The target is dihydrofolate reductase from Pristionchus.

Target sequence: MSLFRNLKLMTAIDSEGGIGKDCAVPWNLPTDLSWLEMSTLLTTEPNKRNAVIFGRRTYFSIPESNRPYKGRLNIVLSGSLTGEEQSTNDVVFVRNWAEIERTIAKFSHELENVWVLGGSEVYSYALDKDLVEEVRITEIQRDFACDVFFPRLEWRHRFTIAQTKRMNENGVDYSMNILLRR

Starting minibinder: MSERERLLNELQFLYLFGDDDEESRKAKKLMTKLFKGRKKDADKKGKNKYEKALEEVEQFIEDEEE

Predicted starting complex, target first:
């Protein structure tokens, strides 16, 4: 059986492990945003696209003009669908992880990679169930007083660092890291 | 990690971290071609342009590693 053990996950955290504040990202790092776009959009096979998984709160925090993420299948996890959510060729609303699995299977012939993009609950499930083969994590060396955090569970020991790049942008030091499952 | 995946990651970092030298400008040009080819989904011309851009990336990175 295909347990989905090949998901990719991407996130950026501040020095305290924070991922958001007041339903938004509190830093402005254009290079990191470009890395997210390139990571989730580009494929090695011209005839395939990637999928991205969001929790409801994260998806709707994206400005309406910027969602769904173009060129990608957006899968939005919401435990309580109001009936106002309408699935299209570019966005599918699902109630649970079993429906995420069925959606990925349904589109498997056209999907290359599936990226988990948050929020905290979606990250936690993917890591706790050991579904992730690659983590791209930006580690920002500043406290942005976040109110939402990346999962605190012990996950890093399951991965090894494949690549790290350091930079400074807008006065902020950070690293961009690619981690692969042992 | 596949060879194409490695090449795309290398291009991404050259694009992101490059100086204003010739190498960095070529990486930006190639990345722009990839983006145009990817965001113009569904049609055959866009897919052909994307494949050609991937081939250019392979040649570009191969030349840089020599």

All structures here are computed, so every effect on binding is a prediction rather than a measurement.

## Step 1

What do E5→Q, L16→S and K39→I do to the binder's affinity?

Result: Predicted affinity falls sharply. In the starting design, E5 and K39 form salt bridges with target K8 and E37, while L16 rests against target T31, W35 and M38. The variant cannot be placed reliably, so lost charge pairing and lost hydrophobic bulk are only plausible causes.

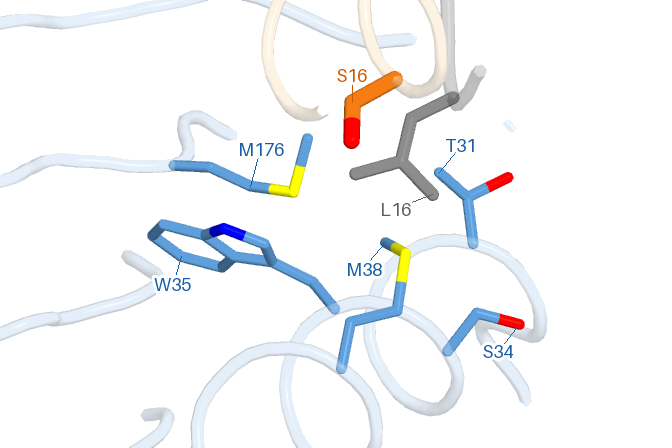
L16→S near target T31, W35 and M38, with the old side chain gray, the new one orange and target residues blue. Throughout, dashed lines are the polar contacts of just the one model drawn; the text counts only contacts that most of the models share.

## Step 2

How does the L8→K, L34→G variant bind compared with the parent sequence, our best design so far?

Result: It is predicted to bind far more weakly. L8 originally meets target T44, and L34 grazes target L42. Again no dependable pose emerges. Lysine puts charge at a nonpolar contact, and glycine may loosen helix 2.

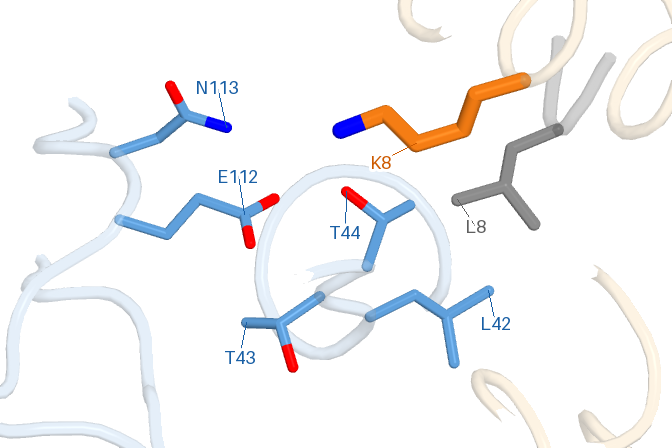
L8→K near target L42, T43 and T44.

## Step 3

Do F35→Y and L54→F hurt binding?

Result: No, they are predicted to help. In helix 2, F35 lies against target E37, M38, L41 and L42; tyrosine touches fewer of these but adds a hydrogen bond to E37, a good partner for its hydroxyl. In helix 3, the larger F54 keeps target P46 and also reaches T44. Either could explain the gain, and both enter the parent sequence.

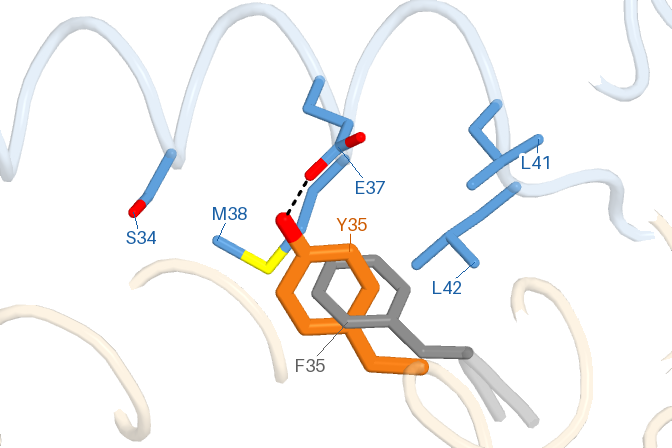
F35→Y near target E37, M38, L41 and L42.

## Step 4

How do F17→T, G37→L and G46→T affect recognition of the target?

Result: Predicted recognition improves. F17, at the end of helix 1, touches target T31, K165, M167 and M176, whereas threonine keeps only M167. Binder positions 37 and 46 make no lasting contact before or after. The contacts do not explain the gain, though replacing glycines may steady helices 2 and 3. All three substitutions are kept.

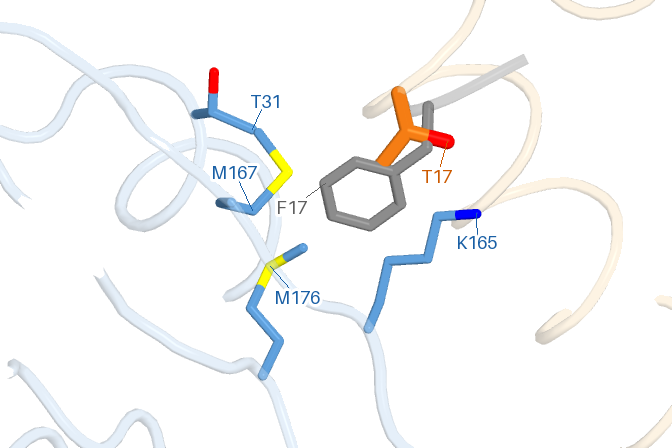
F17→T near target T31, K165, M167 and M176.

## Step 5

How do Q12→M and D41→P change binding?

Result: They boost predicted binding. Q12 in helix 1 touches target M38 and hydrogen-bonds to R136. Methionine gives up that bond but nestles against target M38, S39 and L42, a largely nonpolar patch that seems to suit it. Binder position 41 stays off the interface, though proline could stiffen its loop. Both are carried forward.

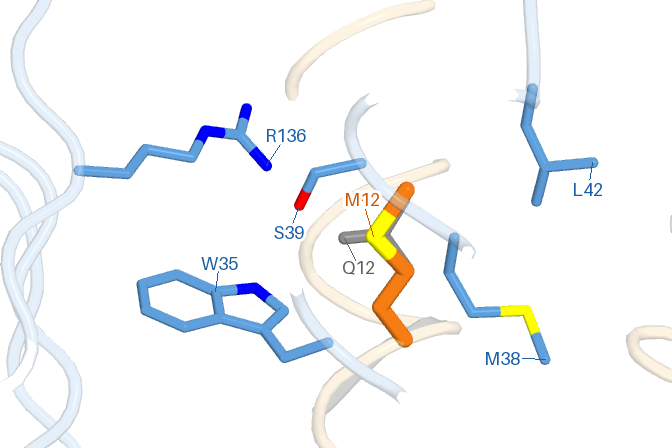
Q12→M near target M38, S39, L42 and R136.

## Step 6

What effect do K47→S and E51→D have on affinity?

Result: There is no discernible predicted effect. Both shorter side chains preserve helix 3's contacts, S47 with target P46 and N47, and D51 with P46. Serine adds a hydrogen bond to the P46 backbone without evident benefit. The parent sequence stays.

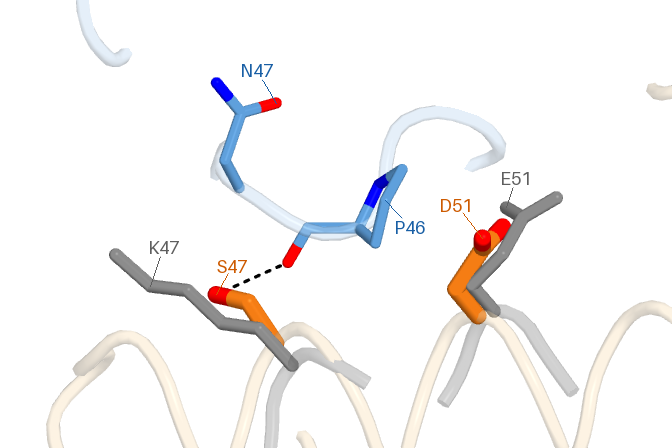
K47→S and E51→D beside target P46 and N47.

## Step 7

How does the L16→I, R38→W variant compare with the parent sequence?

Result: Its predicted binding is far weaker. R38 hydrogen-bonds to target T43 and the backbone of P46 and K48. Tryptophan, with a single donor, keeps only the T43 bond. I16 trades target S34 for M176, and binder Y35 and K39 lose their polar links to target E37. This thinner polar network may contribute, and the pair is dropped.

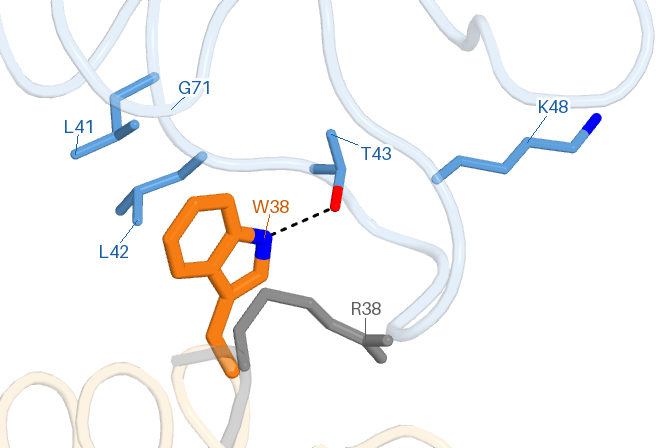
R38→W near target L41, T43 and K48, with the old binder laid onto the new pose.

## Step 8

Is binding harmed by F13→L, G18→D and Y50→M?

Result: Yes, predicted binding weakens. F13 spans target W35, Q163, K165, M176 and I178, while leucine reaches only W35. Methionine cannot make Y50's hydrogen bond to the target T43 backbone, and binder position 18 stays clear of the target. Losing either ring could be responsible, and nothing is kept.

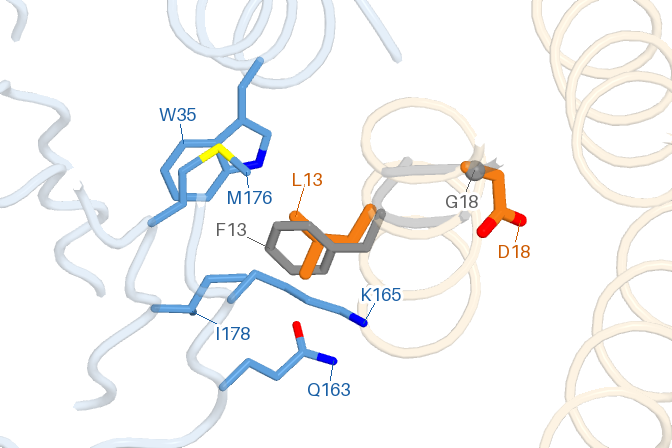
F13→L and G18→D, shown with target W35, Q163, K165, M176 and I178.

## Step 9

What happens to recognition with K39→E and F54→Y?

Result: Predicted recognition suffers. Glutamate cannot replace K39 in the salt bridge to acidic target E37, and only brushes target L41, K70 and G71. Y54 meets target T44 just as F54 does, so the charge reversal is the likelier cause. The parent sequence stands.

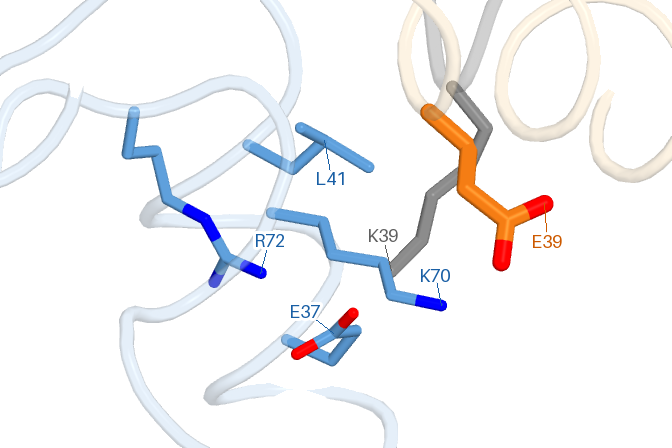
K39→E near target E37, L41, K70 and R72.

## Step 10

Briefly, what do R4→A and L8→F do to binding?

Result: They severely erode predicted binding and are discarded. R4 leans on target T44 and hydrogen-bonds to its backbone; alanine is too short for either. F8 touches target L42, as L8 now does, but its bulk may disturb binder M12, which loses L42.

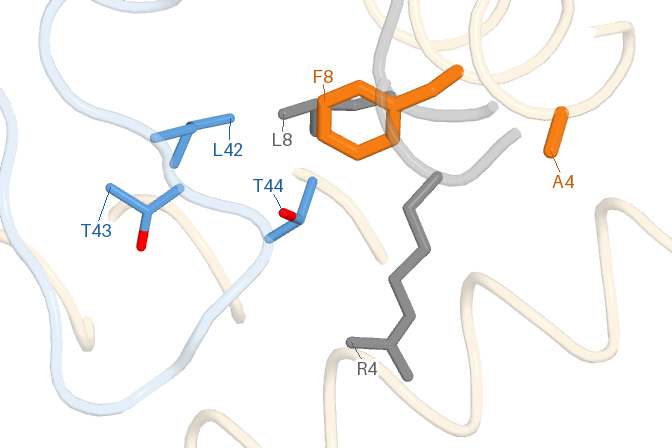
L8→F and R4→A near target L42, T43 and T44.

## Step 11

How does affinity respond to Y15→A and L34→I?

Result: Predicted affinity decreases. Y15 covers target M38, which alanine cannot reach, while I34 skims target L42 much as leucine does. The missing ring is the more obvious explanation, and neither substitution is retained.

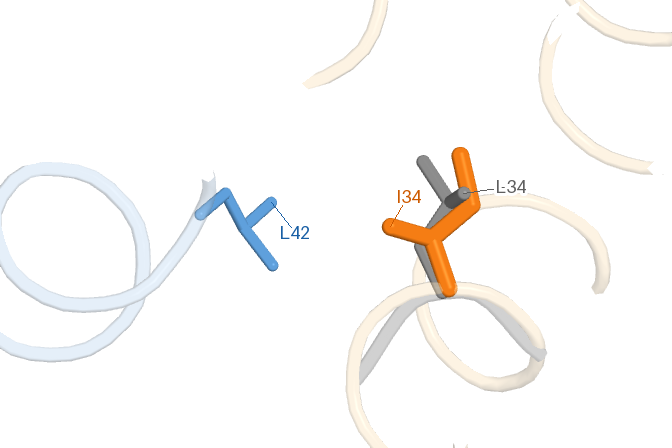
L34→I beside target L42.

## Step 12

How does a variant with L8→H, L16→G and K39→W bind relative to the parent sequence?

Result: It is expected to bind far more weakly. H8 still meets target L42, but glycine strips away L16's packing against target T31, S34 and W35. W39 touches target L41 and G71 but has no charge to pair with E37. Several losses probably combine, and the variant is set aside.

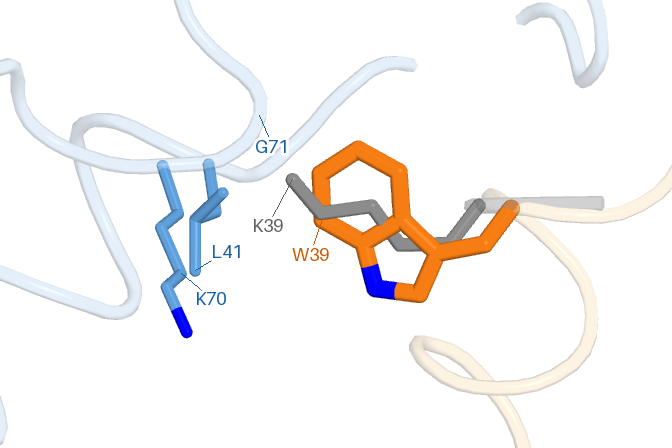
K39→W near target L41, K70 and G71, with the old binder laid onto the new pose.

## Step 13

Do E10→D and F13→L hurt binding?

Result: Yes, binding is predicted to weaken. The shorter aspartate loses E10's hydrogen bond to target Q163, and L13 only grazes target W35, Q163 and M176. As in step 8, leucine seems too small for this site, though it is never tested alone. The parent sequence remains.

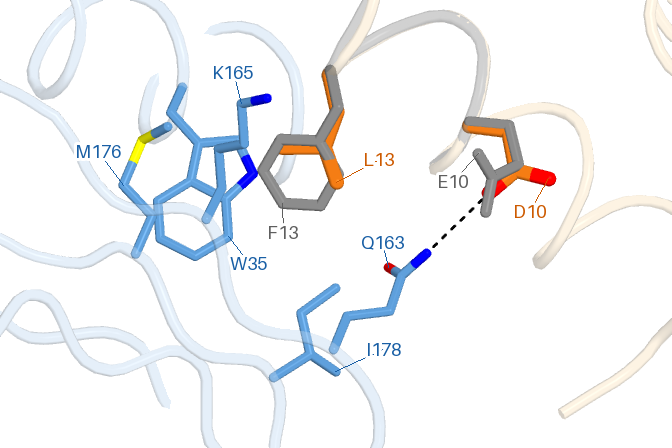
F13→L and E10→D near target W35, Q163 and M176.

## Step 14

How well is the target recognized after E5→L, L16→I and L34→F?

Result: Predicted recognition suffers greatly. L5 touches target T44 but forfeits the salt bridge to K8, and F34 hardly meets target L42. I16 has ample contacts, with target T31, W35, M38 and M176, so these do not explain the drop, although its branching near the backbone may strain helix 1. None is adopted.

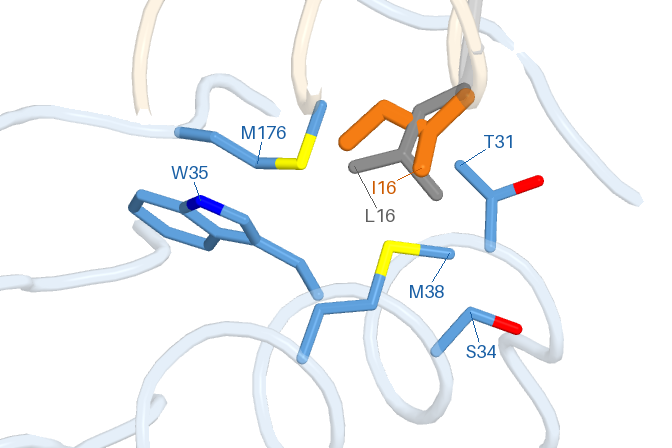
L16→I near target T31, W35, M38 and M176.

## Step 15

In short, how do R4→T, L8→W and R38→M alter binding?

Result: They erode predicted binding. T4 loses touch with target T44, while W8 keeps target L42. At binder position 38, methionine still lies against target L41 and L42 but makes none of arginine's hydrogen bonds. Both arginines probably help hold this target loop, and the parent sequence is unchanged.

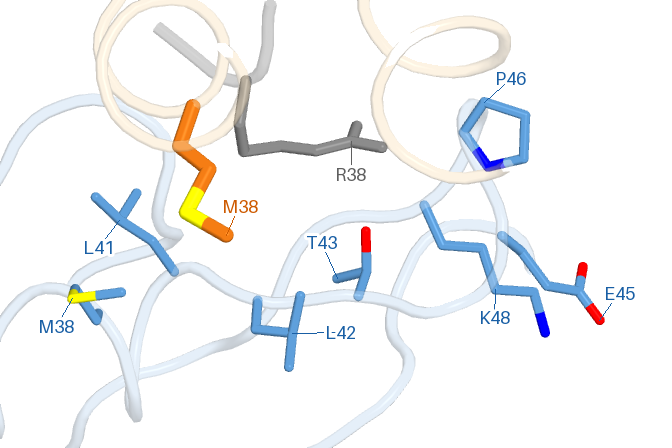
R38→M near target L41, L42, T43, P46 and K48.

## The final design

The best design comes from step 5 and carries Q12→M, F17→T, F35→Y, G37→L, D41→P, G46→T and L54→F. It is predicted to bind far better than the start, with a confidently modeled interface.

Final sequence: MSERERLLNELMFLYLTGDDDEESRKAKKLMTKLYKLRKKPADKKTKNKYEKAFEEVEQFIEDEEE

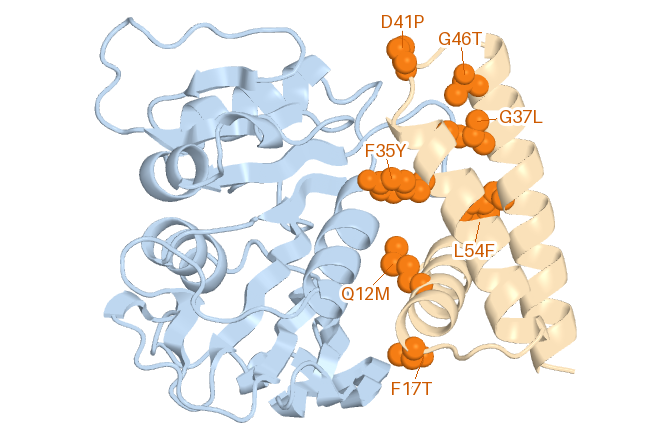
The final complex, with the target pale blue, the binder pale orange and side chains that differ from the start as orange spheres.

## What this target wants

Since substitutions always come in groups, each position's preference is an inference. On helix 1, the predictions favor an aromatic F13 between target W35 and the neighboring strands, leucine at 8 and 16, and M12 and Y15 against target M38. Position 17 needs no large ring.

They also favor polar partners around this core: binder E5 for target K8, Y35 and K39 for target E37, and R4, R38 and Y50 hydrogen-bonding to the target loop from T43 to K48. Binder F54 adds packing there, while positions 47 and 51 tolerate shorter side chains.

The predictions argue against shrinking binder F13 or Y15, replacing either leucine, or removing the charges at 4, 5, 38 and 39.